User: The target is the bacterial RelE addiction module toxin: MKVIWTPQALQDSEAIWEYLVTKNPVAAVKMDELFETAAERLIEFPYMGHAGEISGTLEVFPHENYRLVYEVSGESVWILALVHTSQLWPPVK

The starting nanobody, numbered sequentially along its chain, is: QVQLQESGGGLVQAGGSLRLSCTVSGRLGLSAALGWFRQAAGKGREFVAAMQWHKSTTYHTDSVKGRFTISKDSAKNTMYLQMNSLKPEDTAVYYCAHLENPLGVTDPEEYDNWGQGTQVTVSS

Predicted structure:
Amino acid sequence: MKVIWTPQALQDSEAIWEYLVTKNPVAAVKMDELFETAAERLIEFPYMGHAGEISGTLEVFPHENYRLVYEVSGESVWILALVHTSQLWPPVK
Amino acid sequence: QVQLQESGGGLVQAGGSLRLSCTVSGRLGLSAALGWFRQAAGKGREFVAAMQWHKSTTYHTDSVKGRFTISKDSAKNTMYLQMNSLKPEDTAVYYCAHLENPLGVTDPEEYDNWGQGTQVTVSS
């Protein structure tokens, strides 16, 4: 079992990084560490997440303000998105 | 474990150009930075340039800004250092290195993993 970050999820992580790093660089690093830790946990426990808002996906919360959306396919966990809890999810249309 | 392999060093005349490569194996985390350092004979390792691998941020030391460009090819897991307008003062062993996050990106003591180095010699 391995973890794969999709291009969208990497873009989400960069957007979150850019928002946080201008305020507190240490907090930005800590948030990425929480995302990494959550993703690594899914290697051992791929089905620990809740059923996601999008059919076929699962969700965990690495931080109270961020949803990590993923799916399990074959021997891989695919990280699909990182979404702030105040954002609309799934996106309209 | 992250492993690093430099290549592309050699002898070049002053004013010339050279491109160094750093091939990376292993997994790079979300905050990971890769840096280029150099060590001239009898001196310590000095920071040259760095980039965050999964983000767009780059860093350059003042003495190479405008002459050296750091870039990557994600498909090949390779970082590059394009060195233009080379001077004899640029002669050194060049190293690539890995740091888990960009805090302390210019400090060689903060880096976790190092390549073996590649010699760059700039003749006058």

All structures and outcomes here are model predictions, untested by experiment.

What happens with the nanobody edits Ala32→Tyr and Gln52→Tyr?

Expert: The predicted effect is strongly negative. In the starting design, Gln52 in CDR2 rests against the target's Trp17, while Ala32 in CDR1 makes no lasting contact. The mutant has no reliable binding pose. Two added aromatic rings may crowd the loops, though either could be responsible.

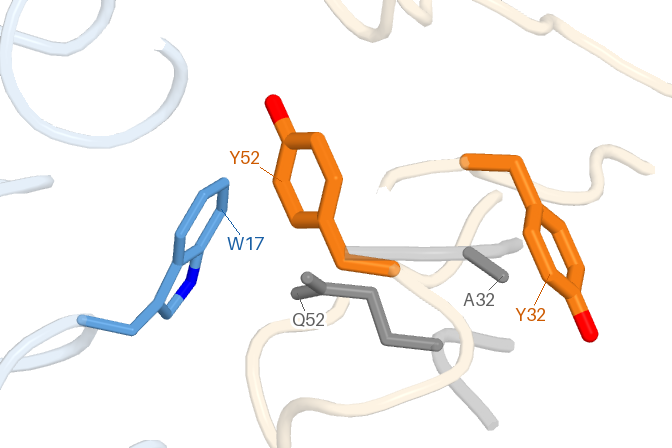
Gln52→Tyr and Ala32→Tyr with target Trp17, showing old side chains in gray, new ones in orange and target residues in blue. Each close-up shows one of several predicted models, with close polar atoms joined by dashes; only those that persist from model to model count as bonds in the text.

User: What about Gly29→Arg with Ser56→Thr?

Expert: This mutant is more likely to bind, by the model, and becomes the current lead. Gly29 in CDR1 only grazes the target's Glu36, whereas arginine lies against it and forms a salt bridge with Glu40. A long, positive side chain suits that acidic stretch of helix. In CDR2, Thr56 keeps serine's hydrogen bonds to target Glu14 and also packs against it. Either edit could contribute.

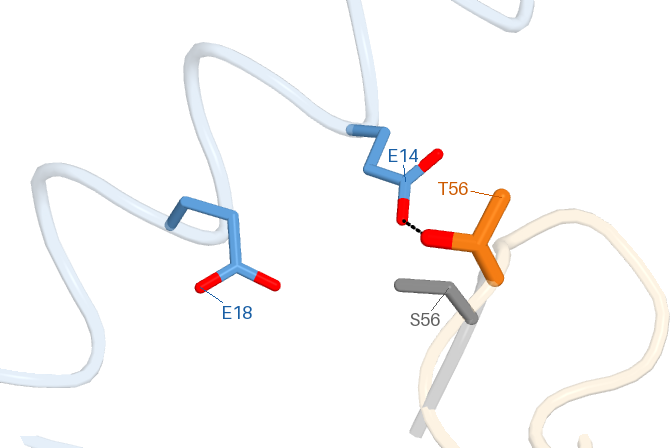
Ser56→Thr beside target Glu14 and Glu18.

User: How does the current lead respond to Arg29→His, His54→Leu and Leu103→Phe?

Expert: It becomes much less likely to bind, by the model. His29 hydrogen-bonds to target Glu36 but gives up the Glu40 salt bridge. Leu54 in CDR2 only brushes target Leu10, where histidine sat snugly. In CDR3, Leu103 covers the target's Pro25, Val26 and Val29, and phenylalanine loses Val26. The binder's Ser31 also trades its hydrogen bond to Asp32 for packing, so the damage may be spread across the loops.

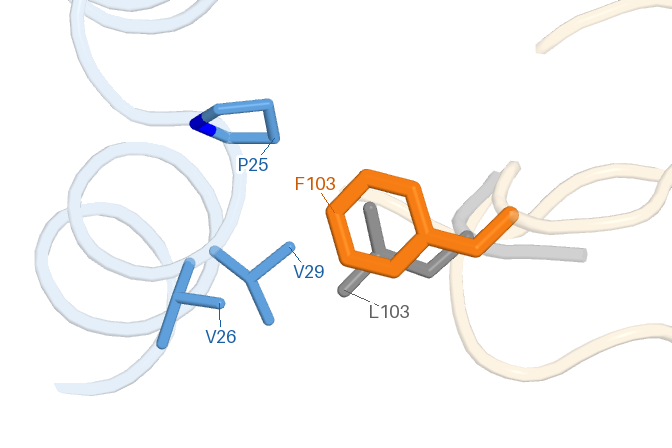
Leu103→Phe with target Pro25, Val26 and Val29.

User: And Arg27→Asn, Arg29→His and Leu103→Ile together?

Expert: The model predicts a large negative effect. Arg27 in CDR1 forms salt bridges with target Glu36 and Glu40, while asparagine holds no steady contact. His29 still leans on Glu36 but loses its link to Glu40, and Ile103 slips away from Val26. Removing both positive charges from this acidic patch is a plausible cause.

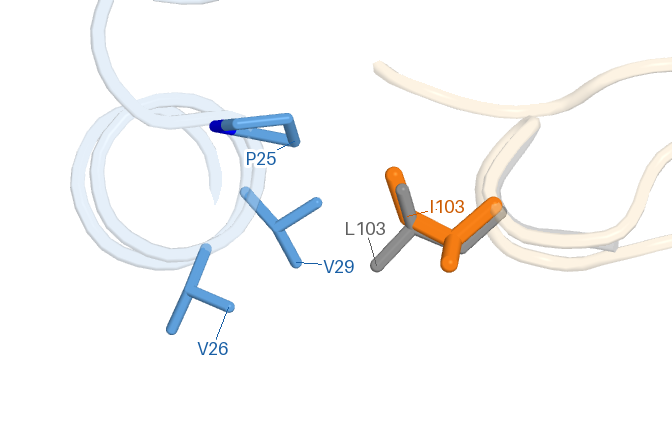
Leu103→Ile next to target Pro25, Val26 and Val29.

User: What do Gln52→Met and Leu99→Ala do?

Expert: Their predicted effect is negative, so the current lead stands. Methionine sits against target Trp17 as glutamine does, and CDR3 position 99 has no stable target contact either way. Elsewhere, some packing is gained, but the binder's Arg27 loses its salt bridge to Glu40, Ser31 its hydrogen bond to Asp32, and Asn101 its contact with Val29. Leu99 might support the loops from behind.

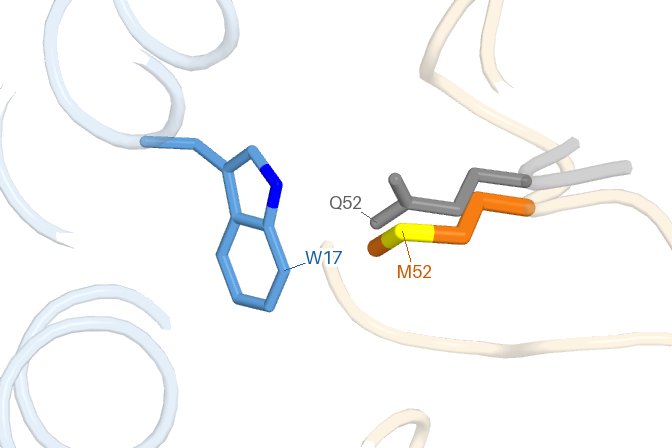
Gln52→Met against target Trp17.

User: Suppose the edits are Thr56→Ser, Asp107→Asn and Glu110→Lys?

Expert: Here the predicted effect is positive, and all three carry forward in the current lead. Ser56 keeps the hydrogen bonds to target Glu14 without threonine's extra packing. CDR3 positions 107 and 110 make no steady target contact before or after, and the binder's Arg27 loses its bridge to Glu40. The contacts therefore don't explain the gain. A more positive binder may suit this acidic target at longer range.

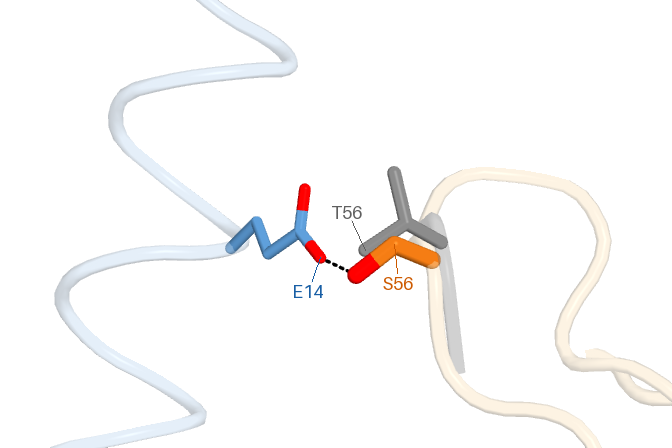
Thr56→Ser at target Glu14.

User: What comes of Arg29→His, Lys55→Thr and Ser56→Tyr?

Expert: Binding becomes far less likely, by the model, which cannot place the mutant with confidence. In the current lead, Lys55 in CDR2 lies along target Glu14 and Trp17 and forms a salt bridge with Asp32. Threonine has neither that reach nor that charge. Arg29's bridge to Glu40 and the small serine at Glu14 go too, so no single edit can be blamed.

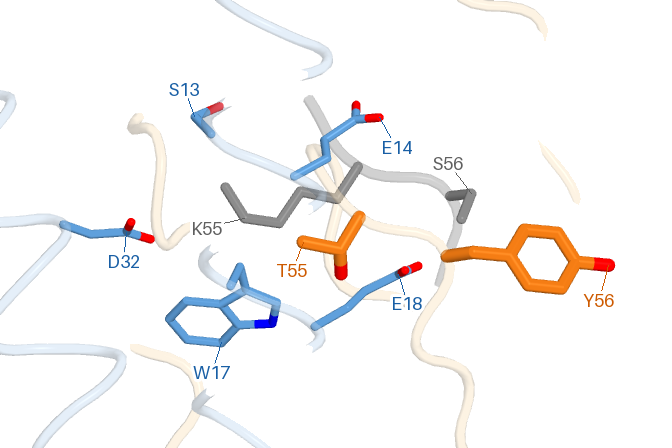
Lys55→Thr and Ser56→Tyr among target Ser13, Glu14, Trp17, Glu18 and Asp32.

User: How about Leu30→Phe, Ser31→Phe and Gln52→Ile?

Expert: That combination has a strongly negative predicted effect. Leu30 in CDR1 nestles among the target's Trp5, Asp32, Phe35 and Glu36, with a backbone hydrogen bond to Glu36. Ser31 hydrogen-bonds to Asp32, which phenylalanine's side chain cannot do. No dependable pose emerges, perhaps because the neighboring rings are too bulky, although the branched Ile52 may also fit poorly by Trp17.

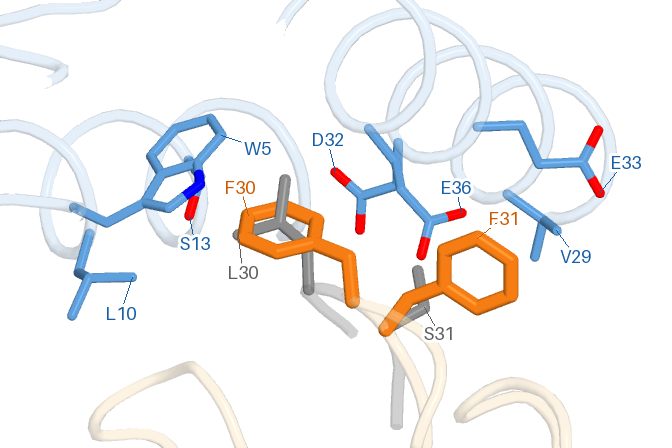
Leu30→Phe and Ser31→Phe near target Trp5, Leu10, Val29, Asp32 and Glu36.

User: What is the outcome for Leu30→Asn, Ser56→Asp and Leu103→Thr?

Expert: By the model, this mutant is much less likely to bind, and its placement is uncertain. The current lead buries Leu30 against target Trp5 and Phe35, and Leu103 against Pro25 and Val29. More polar replacements should cover those greasy surfaces less well. Asp56 also brings a negative charge to where serine hydrogen-bonds with Glu14, inviting repulsion.

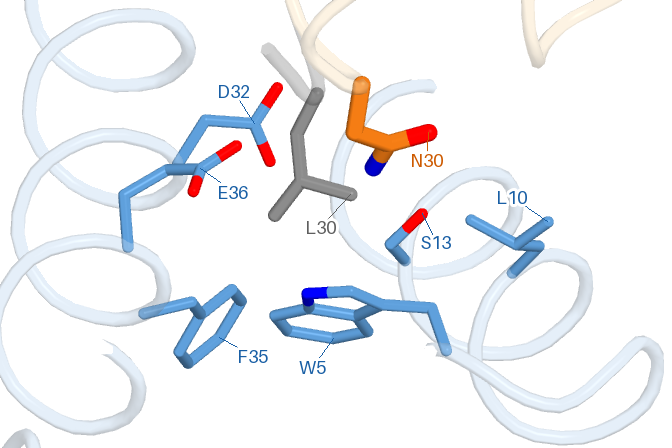
Leu30→Asn, overlaid on the earlier design's pose, with target Trp5, Asp32, Phe35 and Glu36.

User: Take Arg27→His, Ser31→Tyr and Lys55→Gln. What changes?

Expert: The predicted effect is negative and large. Ser31 and Lys55 both engage target Asp32 in the current lead, through a hydrogen bond and a salt bridge, while Arg27 pairs with Glu36. The edits remove positive charge and put a large ring in serine's place. That may undo the grip on this helix, and the model settles on no clear pose.

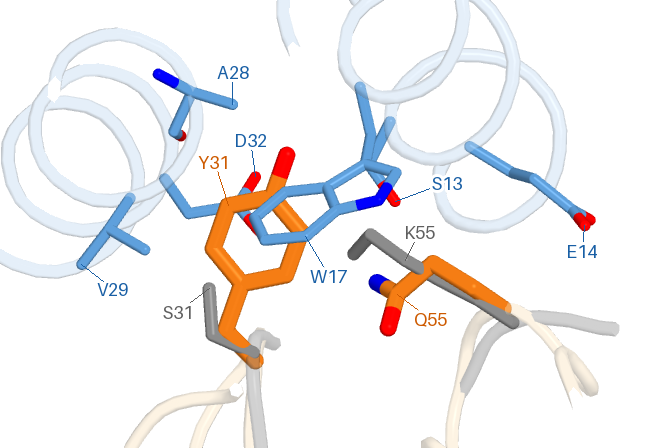
Ser31→Tyr and Lys55→Gln, overlaid on the earlier design's pose, near target Glu14, Trp17, Val29 and Asp32.

User: And if we combine Arg29→His, Ser56→Lys and Pro102→Leu?

Expert: The mutant is far less likely to bind, by the model. His29 touches target Glu36 without bridging to Glu40. Lys56 keeps the backbone hydrogen bond to Glu14 but loses serine's other one, and gains no salt bridge despite its charge. Leu102 in CDR3 meets Trp17 as proline does, though it may stiffen the loop less. The pose shifts, breaking the binder's Ser31 hydrogen bond to Asp32 and Leu103 contact with Pro25.

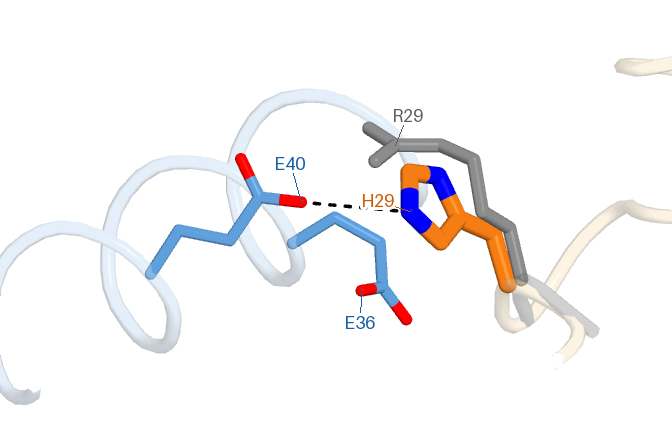
Arg29→His with target Glu36 and Glu40.

User: What does the model make of Gln52→Asp with Ser56→Gln?

Expert: It predicts a strongly negative effect and finds no convincing pose. Gln52 lies against target Trp17, and aspartate offers that ring a shorter, charged partner on an already acidic surface. Glutamine at 56 can still form hydrogen bonds, but may be too long to reproduce serine's arrangement with Glu14.

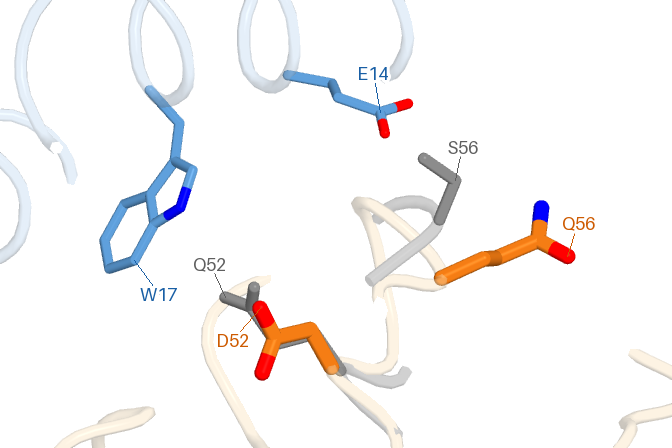
Ser56→Gln and Gln52→Asp, overlaid on the earlier design's pose, beside target Glu14 and Trp17.

User: How do Leu30→Phe, Ser56→His and Leu103→Phe fare?

Expert: They leave the binder much less likely to bind, by the model, with no trustworthy pose. Each CDR gains a ring at a contact point: position 30 by target Trp5 and Phe35, 56 by Glu14, and 103 by Pro25 and Val29. Phenylalanine is hydrophobic like leucine, so shape may matter as much as greasiness, though His56 could also account for the loss.

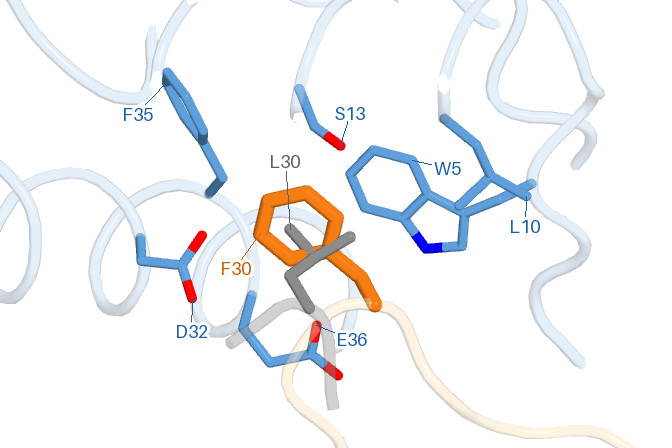
Leu30→Phe among target Trp5, Leu10, Ser13, Asp32, Phe35 and Glu36.

User: What about Arg27→Lys, Ser31→Gly and Leu103→Phe?

Expert: A large negative effect is predicted. Lys27 keeps the salt bridge to target Glu36 and adds one to Glu40, so that charge pairing survives. Gly31, however, lacks serine's hydroxyl and only skims Asp32. Phe103 exchanges Pro25 for Val26 while keeping Val29, and the binder's Leu30 trades packing on Glu36 for Ser13. The added salt bridge apparently cannot offset these changes.

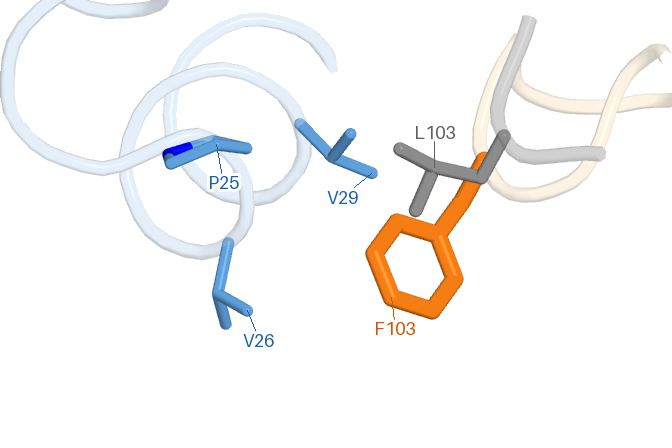
Leu103→Phe beside target Pro25, Val26 and Val29.

User: What follows from Thr57→Ile, Asn101→Ser and Leu103→Tyr?

Expert: The model rates this mutant far less likely to bind and cannot position it reliably. Thr57 in CDR2 has no regular target contact, but Asn101 and Leu103 in CDR3 both touch target Val29. Serine may fall short of it, while tyrosine brings bulk and a hydroxyl to the nonpolar patch at Pro25 and Val29.

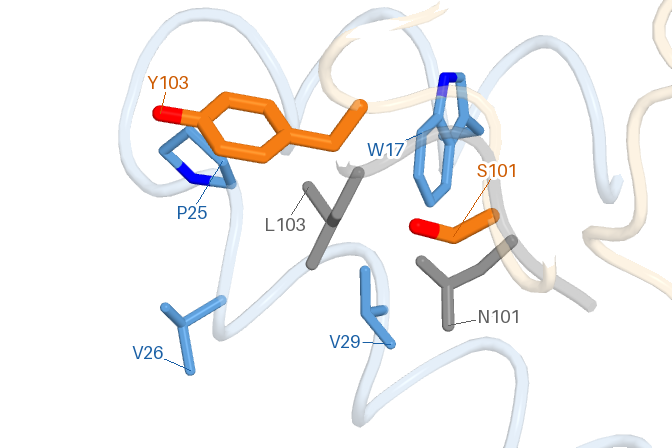
Leu103→Tyr and Asn101→Ser with target Trp17, Pro25, Val26 and Val29.

User: And Leu30→Lys, Asn101→Asp and Leu103→Thr?

Expert: The predicted effect is sharply negative, with no well-defined pose. Lysine might seem suited to the target's Asp32 and Glu36, but Leu30 also contacts Trp5 and Phe35, where burying a charge would be costly. Asp101 puts another charge by Val29, and Thr103 offers less nonpolar surface than leucine. Any of these could contribute.

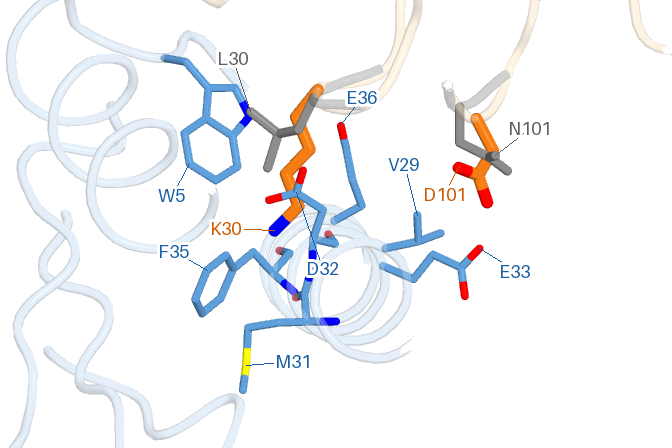
Leu30→Lys and Asn101→Asp, overlaid on the earlier design's pose, near target Trp5, Val29, Asp32, Phe35 and Glu36.

User: What happens with Arg27→Lys, Leu30→His and Pro102→Met?

Expert: Binding is much less likely, by the model, and the docking is unresolved. Lysine retains the charge that Arg27 offers target Glu36, which makes the other edits likelier suspects. His30 puts a polar ring in leucine's seat by Trp5 and Phe35, and Met102 replaces a rigid proline against Trp17 with a flexible chain.

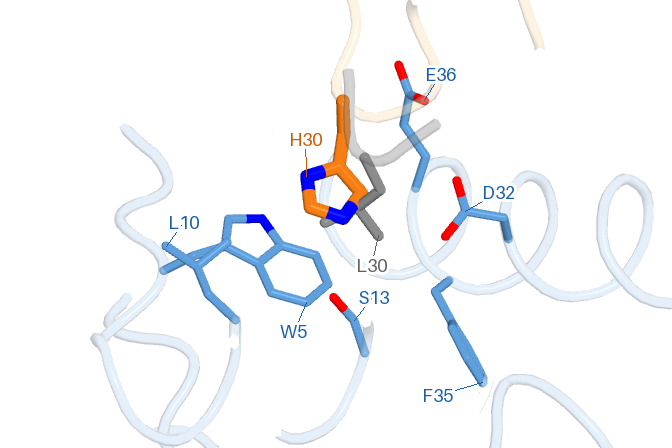
Leu30→His with target Trp5, Leu10, Ser13, Asp32, Phe35 and Glu36.

User: How does CDR2 respond to His54→Arg, Lys55→Gln and Ser56→Arg?

Expert: The predicted effect is heavily negative, and the binder adopts a different pose. Position 54 leaves target Leu10 for salt bridges with Asp32 and Glu36. Gln55 lands on Val3 and Ile43, away from lysine's partners Glu14, Trp17 and Asp32. Arg56 abandons Glu14 to pair with Glu40 and Glu44. The arginines find acidic partners, but seemingly at the cost of the original fit.

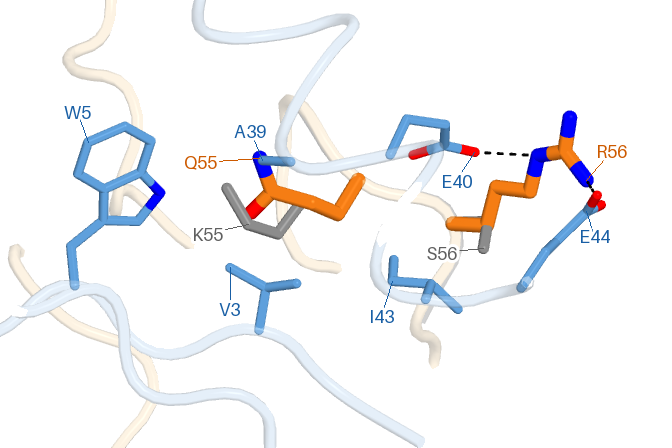
Lys55→Gln and Ser56→Arg, with the old binder overlaid on the new pose, near target Val3, Trp5, Glu40, Ile43 and Glu44.

User: What about Ala33→Val, Gln52→Met and Glu100→Lys?

Expert: This mutant is more likely to bind, by the model, and becomes the current lead. Met52 takes over glutamine's contact with target Trp17, a reasonable match for a flexible, nonpolar chain. Positions 33 in CDR1 and 100 in CDR3 make no steady target contact before or after, so the contacts leave the gain unexplained. Met52 also appears in the less favorable mutant with Ala99, which suggests its companions matter. Lys100 may help through overall charge, or Val33 through internal packing.

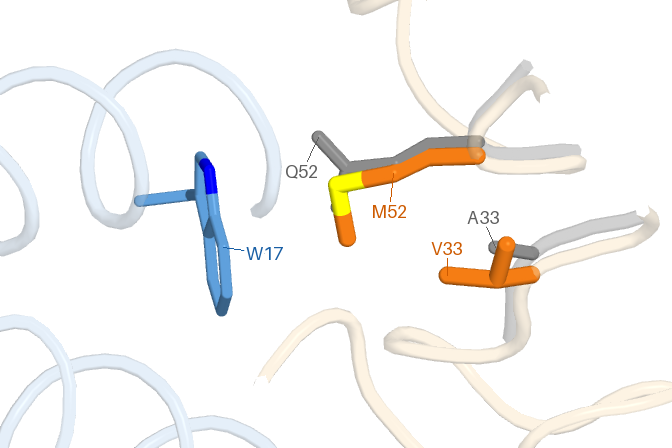
Gln52→Met and Ala33→Val, shown with target Trp17.

User: Which design comes out best, and what does this target want from a binder?

Expert: The best design is that last mutant: QVQLQESGGGLVQAGGSLRLSCTVSGRLRLSAVLGWFRQAAGKGREFVAAMMWHKSTTYHTDSVKGRFTISKDSAKNTMYLQMNSLKPEDTAVYYCAHLKNPLGVTNPEKYDNWGQGTQVTVSS

It differs from the start by Gly29→Arg, Ala33→Val, Gln52→Met, Glu100→Lys, Asp107→Asn and Glu110→Lys. By the model, it is far more likely to bind, and its interface is confidently predicted.

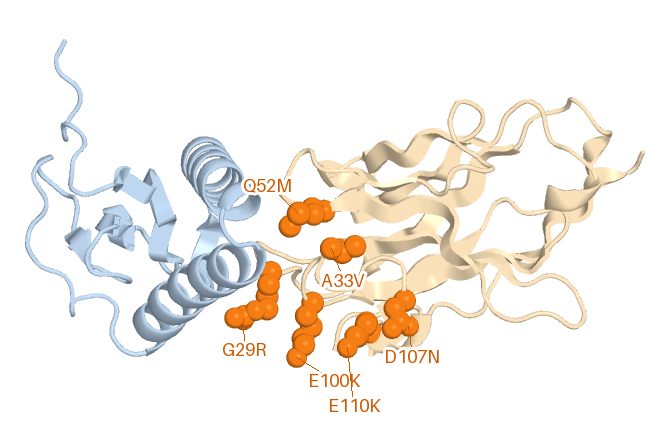
The whole final complex, with the target in pale blue, the binder in pale orange and side chains that differ from the start as orange spheres.

The predictions favor positive side chains facing the target's acidic helix: Arg27 at Glu36, Arg29 at Glu40 and Lys55 at Asp32. They favor small hydroxyl-bearing residues for hydrogen bonds, with Ser31 at Asp32 and serine or threonine at 56 by Glu14. Leucine is preferred at 30, against Trp5 and Phe35, and at 103, against Pro25 and Val29. The binder's Met52, Lys55 and Pro102 meet Trp17, while His54 covers Leu10 and Asn101 touches Val29. Removing acidic residues from CDR3, away from the direct contacts, also accompanies predicted gains.

The predictions disfavor rings or polar groups in place of those leucines, larger residues at 31 or 56 beyond threonine at the latter, new negative charges at the interface, and loss of the salt-bridging positive residues. Because the edits come in groups, each preference is an inference, but the favored pattern is a positively charged binder that preserves these close-fitting contacts.